Side-chain recognition between a minibinder and a response regulator receiver protein

The target is a response regulator receiver protein from Campylobacterales, possibly a single domain of it: MKKILIFENEYADHEPAFKAINLLSFDNQLQITQYNTSQELTNISNIDAYDAIIIDIDLSLKSHKDGFGIIQDIDTFNKDVLKKVMVLTGSSKVEEKLIEQGYDIRVAIKPIDIDQIADMLKDILK

The starting binder is a minibinder of 69 residues: SEVERRFQKEYKKVKEKIDKMPKDGEEYDSLSKALEYLARQTFDRNGTVSDEELEKILNQLRKMKKVLQ

Here is the predicted structure of the unmutated complex.
């Protein structure tokens, strides 16, 4: 059982895709935890409990931090955890912004391609 | 097209099996949501799905059918 953390404020729209990924590519062995906001991760050290982290960059204004802020907090806490991170976004400009900030992080563009996401997760999870 | 006909045939078979499952179970929820995703890829694209893309989706649908066996 691998533990996946997802930051996504519109998860209900994407849950069918993640159910398909889990069923078809992981034999339902993924344990998914989902947060709408950055502050739902109450202590950054809790990130260590997860085998992969999926971050939607464009979290709602109710979130104290957007996805870039979450990535920066992970970097400050433990840069090696960034190896477990992938980004999910509707914006084609996010990858360029991550590169400008010095990050080499996997980016998937919405709408979700379940084969692409599964391949990225397999790479993270080995 | 032929690919569209095969997809509709397989979709119906999978949906019928899922519809017979206990509706209050986690397995039903997972399978019905996965099928919902696959249907969105074909029905919500306003007829722009190529035969190649539809073959890819059909292969995923066949994997779902195998899980239901």
């Amino acid at each position: 059982m691998k533990k996946i953390l997802i930051f996504e404020n519109e998860y209900a729209d994407h849950e069918p895709a993640f159910k398909a990924i889990n069923l078809l590519s992981f034999d339902n062995q993924l344990q998914i935890t989902q947060y709408n906001t950055s502050q739902e991760l109450t202590n950054i050290s809790n990130i260590d409990a997860y085998d992969a982290i999926i971050i939607d960059i464009d979290l709602s204004l109710k979130s104290h931090k957007d996805g870039f802020g979450i990535i920066q907090d992970i970097d400050t806490f433990n840069k090696d955890v960034l190896k477990k991170v992938m980004v999910l976004t509707g914006s084609s400009k996010v990858e360029e912004k991550l590169i400008e900030q010095g990050y080499d992080i996997r980016v998937a563009i919405k709408p979700i391609d379940i084969d692409q996401i599964a391949d990225m997760l397999k790479d993270i999870l080995k | 097209s032929e690919v569209e006909r095969r997809f509709q045939k397989e979709y119906k078979k999978v949906k019928e099996k899922i519809d017979k499952m206990p509706k209050d179970g986690e397995e039903y929820d997972s399978l019905s949501k996965a099928l919902e995703y696959l249907a969105r890829q074909t029905f919500d694209r306003n007829g722009t799905v190529s035969d190649e893309e539809l073959e890819k989706i059909l292969n995923q649908l066949r994997k779902m059918k195998k899980v239901l066996q």

The site is mostly helical. Target residues P16, A17, A20, L23, L24 and I114 form a nonpolar surface, accompanied by the charged D13, E15, K19, D113 and D115. The binder meets it with its second and third helices. None of these binders has been made or tested, and all structures and binding effects are computed. Each design is compared with the parent, meaning the best design up to that point.

The first edit is Y37H, in helix 2. The binder's tyrosine lies against target P16, A17, A20 and I114 and hydrogen-bonds to the backbone of I112 and I114. Carrying Y37H, the modelled complex appears less stable than the parent's. The histidine cannot be placed reliably, but its smaller, more polar ring probably covers this nonpolar patch less well. The tyrosine stays.

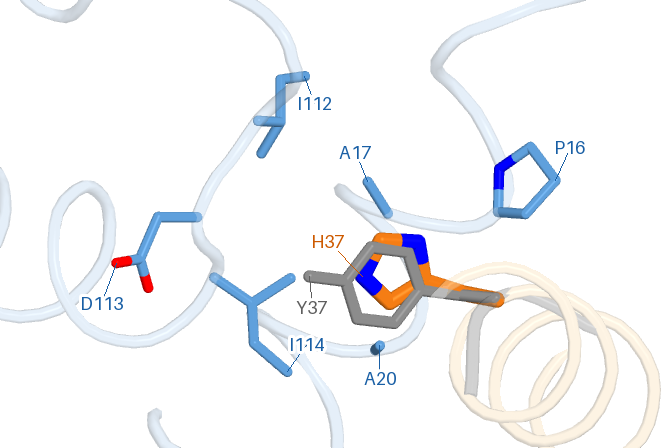
Y37H is shown with target P16, A17, A20 and I112 to I114, with the old side chain gray, the new one orange and target residues blue. Throughout, dashed lines are the polar contacts of just the one model drawn; some don't hold up in repeat predictions, and the text doesn't count them.

A39G removes a methyl group from a helix 2 position that has no lasting contact with the target. The edit seems binding-neutral in the prediction. Glycine makes no steady contact either, and any cost of its flexibility to the helix does not show. The parent is unchanged.

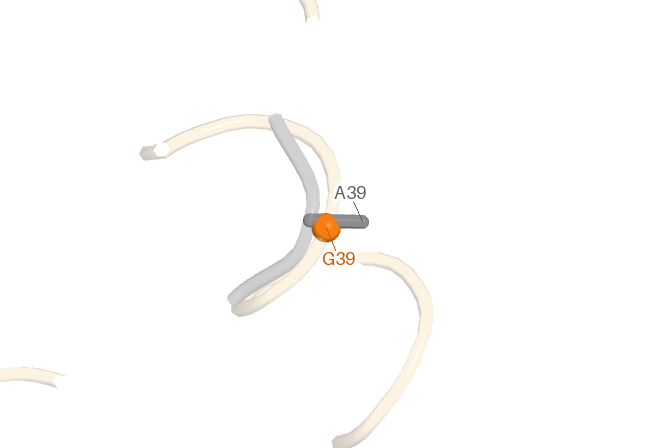
A39G is shown with no target residue near enough to draw.

S30R puts a long, positive side chain in place of a helix 2 serine that only grazes target K19. The design is predicted to underperform the parent by a wide margin. No dependable bound arrangement emerges, though crowding and repulsion from K19 are plausible causes. The edit is dropped.

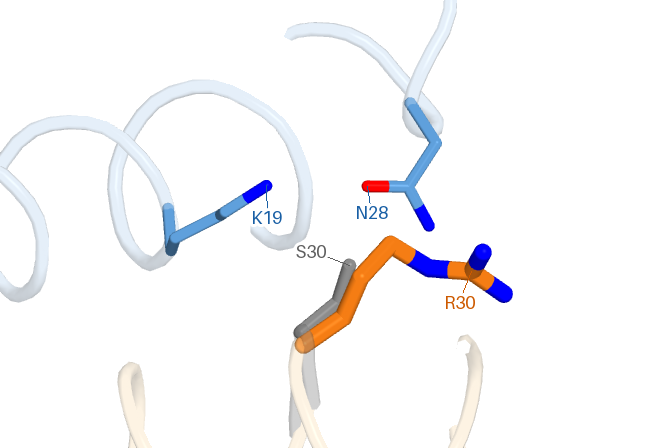
S30R is shown with target K19 and N28.

In helix 3, V67E replaces a valine that rests on target L23. This variant is expected to bind less avidly than the parent. Its contacts are uncertain, but a carboxylate is costly to strip of water and probably makes a poor partner for leucine. Valine is retained.

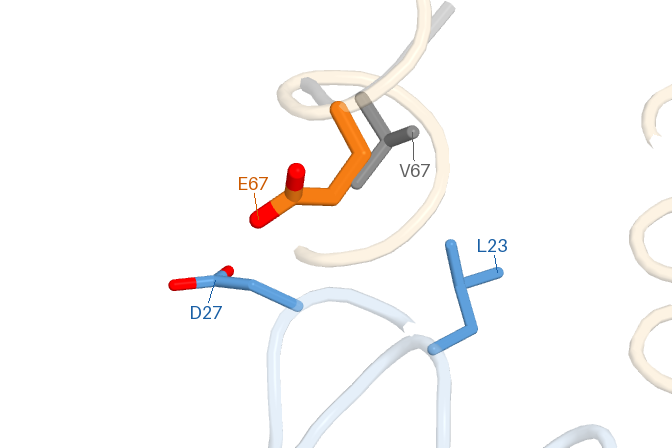
V67E is shown with target L23 and D27.

K63M changes a helix 3 lysine that just brushes target L24. After this edit, the binder is predicted to bind as before. Methionine does settle against L24, so a fuller nonpolar contact need not bring a gain. The edit is not carried forward.

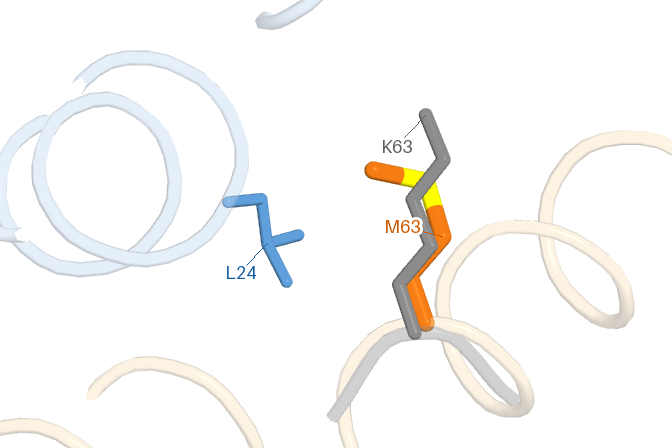
K63M is shown with target L24.

Y37I puts an aliphatic side chain in place of the ring that covers target P16, A17, A20 and I114. Should the binder carry it, predicted affinity falls steeply. The model finds no convincing way to seat this design. Short, branched isoleucine probably cannot span the patch as a flat ring does, and the parent stands.

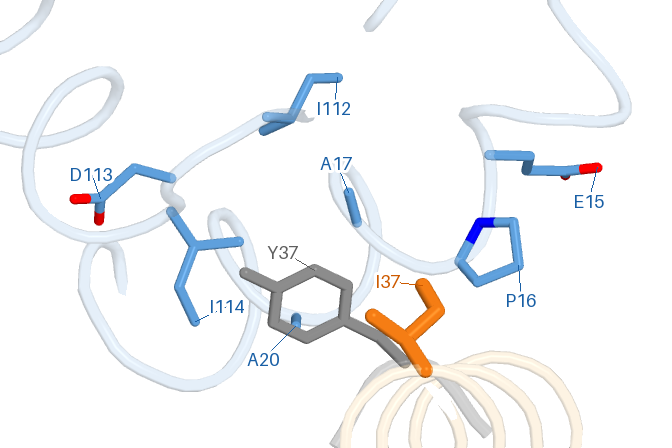
Y37I, laid onto the parent's pose, is shown with target P16, A17, A20 and I112 to I114.

K33E reverses the charge of a helix 2 lysine that runs along target E15, P16 and K19 and forms a salt bridge with E15. With K33E, the computed complex appears far less stable than the parent's. Its geometry is unresolved, but the likely cause is that attraction to E15 becomes repulsion. Lysine is kept.

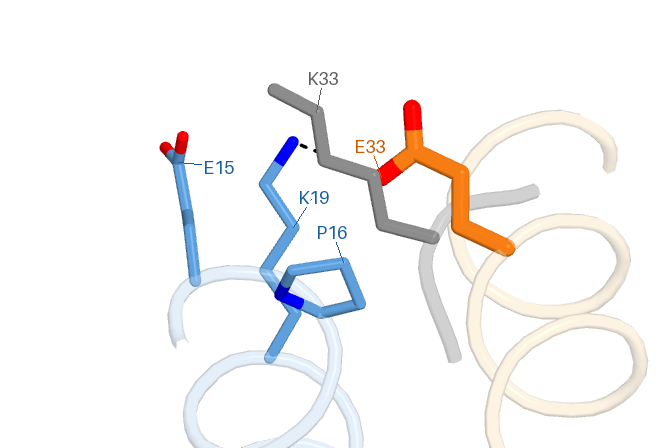
K33E is shown with target E15, P16 and K19.

M64L alters a helix 3 methionine in contact with target L23 and L24. In the prediction, this edit seems to help binding. Leucine touches the same pair, so the gain may come from a better fit, or from a less flexible side chain giving up less freedom on binding. The M64L design becomes the parent.

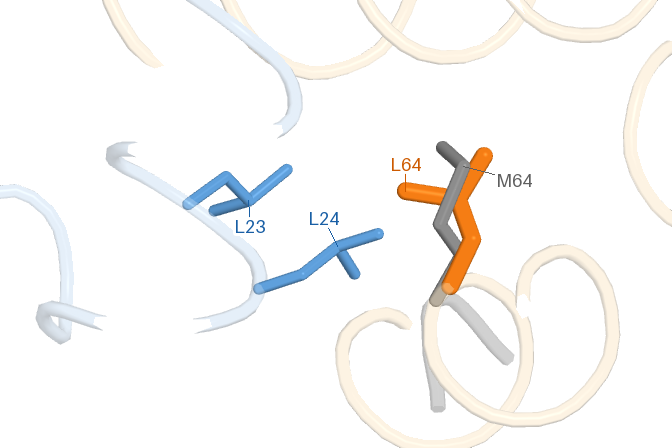
M64L is shown with target L23 and L24.

K56H replaces a helix 3 lysine that, in this parent, forms a salt bridge with target D113. The design is predicted to perform like the parent. Histidine hydrogen-bonds to target D115 instead. Elsewhere, binder D29 loses its salt bridge to target K19, and binder Y37 and R40 lose their hydrogen bonds to the target backbone at I112 and D13, respectively. These polar links may contribute little, or the new bond may offset them. The edit is not kept.

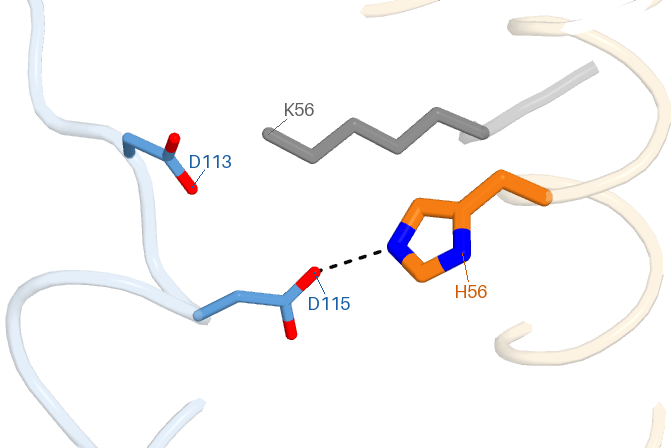
K56H is shown with target D113 and D115.

Y37H is next made on the M64L parent, where the tyrosine covers target P16, A17, A20 and I114 and bonds to the backbone of I112. The variant is expected to bind less avidly than the parent. Histidine reaches the same nonpolar residues but loses the hydrogen bond. Either that loss or the smaller, more polar ring could be responsible, and the edit is set aside.

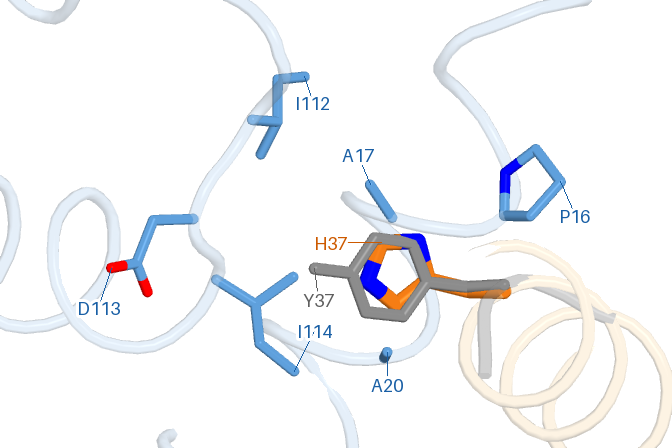
Y37H is shown with target P16, A17, A20 and I112 to I114.

V67L lengthens the helix 3 side chain that leans on target L23. After V67L, the binder is predicted to bind more tightly. The partner is still L23, which leucine's extra reach may let it meet more snugly. Together with the glutamate result, this suggests a preference for nonpolar contact here. The new parent carries M64L/V67L.

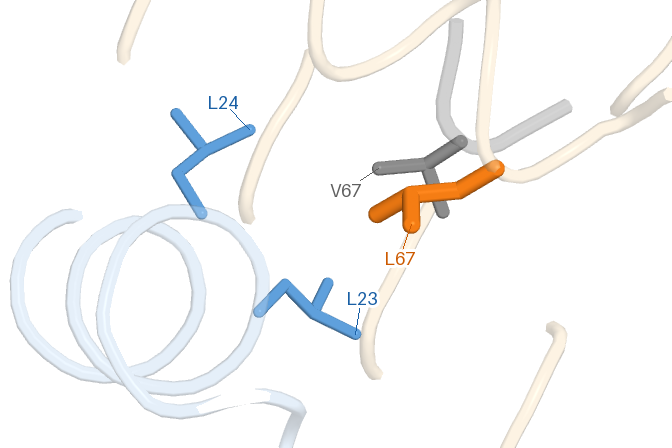
V67L is shown with target L23 and L24.

K33Y substitutes a neutral aromatic residue for the lysine that pairs with target E15 and lies along P16 and K19. With this edit, affinity is expected to fall sharply. No trustworthy binding mode is found. Tyrosine cannot form the salt bridge, and its ring may fit badly where a slender chain lay. The edit is discarded.

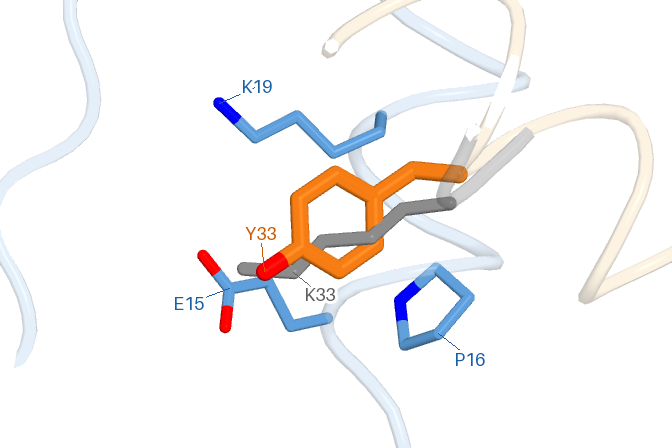
K33Y is shown with target E15, P16 and K19.

Y37N places a small amide where tyrosine meets target P16, A17, A20, I114 and the I112 backbone. Carrying Y37N, the modelled complex appears much less stable than the parent's. The new contacts cannot be assigned, but an ability to hydrogen-bond apparently does not make up for a missing ring. The parent remains.

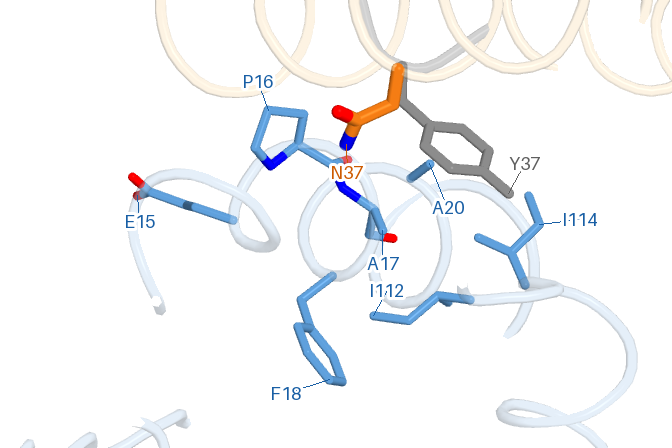
Y37N, laid onto the parent's pose, is shown with target P16, A17, A20, I112 and I114.

Y37F removes only the hydroxyl of that same tyrosine, the group that bonds to the backbone of target I112. The computed effect on binding seems neutral. Phenylalanine keeps contact with target P16, A17 and I114, while losing A20 and the hydrogen bond. This suggests that the large aromatic ring matters most, and that histidine suffers mainly from its size and polarity. With no gain, tyrosine stays.

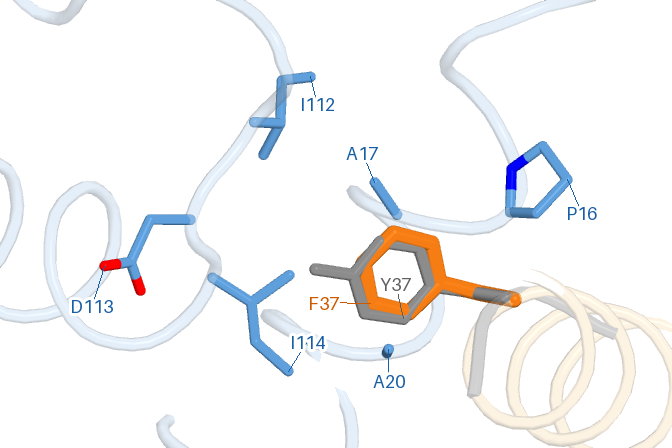
Y37F is shown with target P16, A17, A20 and I112 to I114.

D29E extends a helix 2 aspartate that sits near the like charge of target E15. The design is predicted to underperform the parent. Glutamate remains near E15, and although binder E36 gains contact with target P16, binder K33 loses both its packing and its salt bridge with E15. The longer acid probably disturbs that neighbouring ion pair, and it is not adopted.

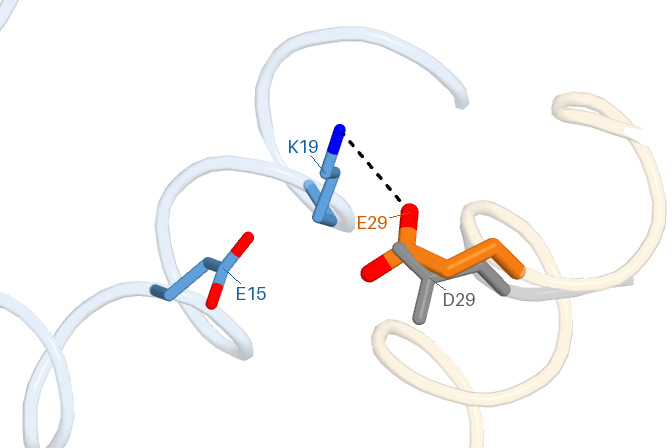
D29E is shown with target E15 and K19.

K33F sets a wholly nonpolar ring in place of the lysine that contacts target E15, P16 and K19. This variant is expected to bind far less avidly than the parent, and its position on the target is uncertain. Glutamate, tyrosine and phenylalanine all lack the positive charge that pairs with E15, which is the simplest explanation for their shared outcome. Lysine is retained.

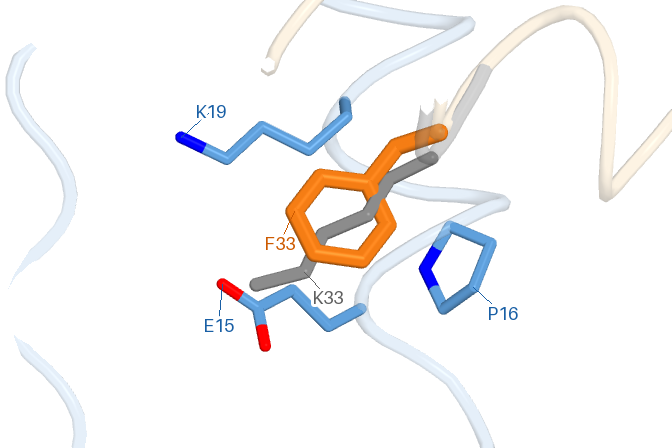
K33F is shown with target E15, P16 and K19.

L31F enlarges a helix 2 leucine that sits against target L23. After L31F, the binder is predicted to bind more tightly. Phenylalanine keeps the same partner, while binder K56 no longer rests on target D115. The contacts alone do not explain the gain, though a broad ring may cover L23 more fully. The edit is kept.

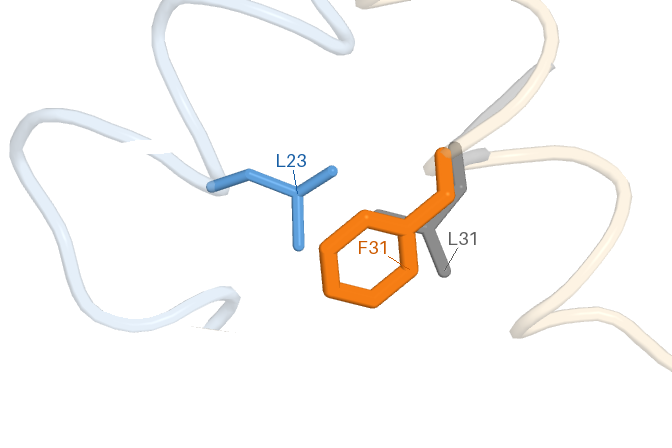
L31F is shown with target L23.

The best design overall carries L31F/M64L/V67L: SEVERRFQKEYKKVKEKIDKMPKDGEEYDSFSKALEYLARQTFDRNGTVSDEELEKILNQLRKLKKLLQ

It is predicted to bind far better than the starting binder, and its interface is modelled with confidence. Binder F31 and L67, along with S30, meet target L23, while binder L64 now rests on L24.

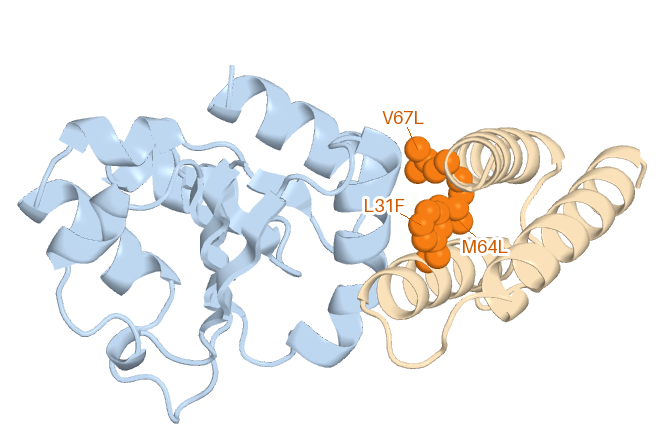
The final complex is shown with the target pale blue, the binder pale orange and the side chains of L31F/M64L/V67L as orange spheres.

The predictions favor a binder with a large aromatic ring at position 37, tyrosine or phenylalanine, over target P16, A17 and I114, and a lysine at 33 to pair with target E15. The predicted gains come from refining existing nonpolar contacts around target L23 and L24, with phenylalanine at binder position 31 and leucine at 64 and 67. Binder positions 39, 56 and 63 tolerate the edits tried without benefit. The predictions disfavor a smaller or more polar residue at 37, an acidic or aromatic one at 33, arginine in place of the small serine at 30, and glutamate at either 29 or 67.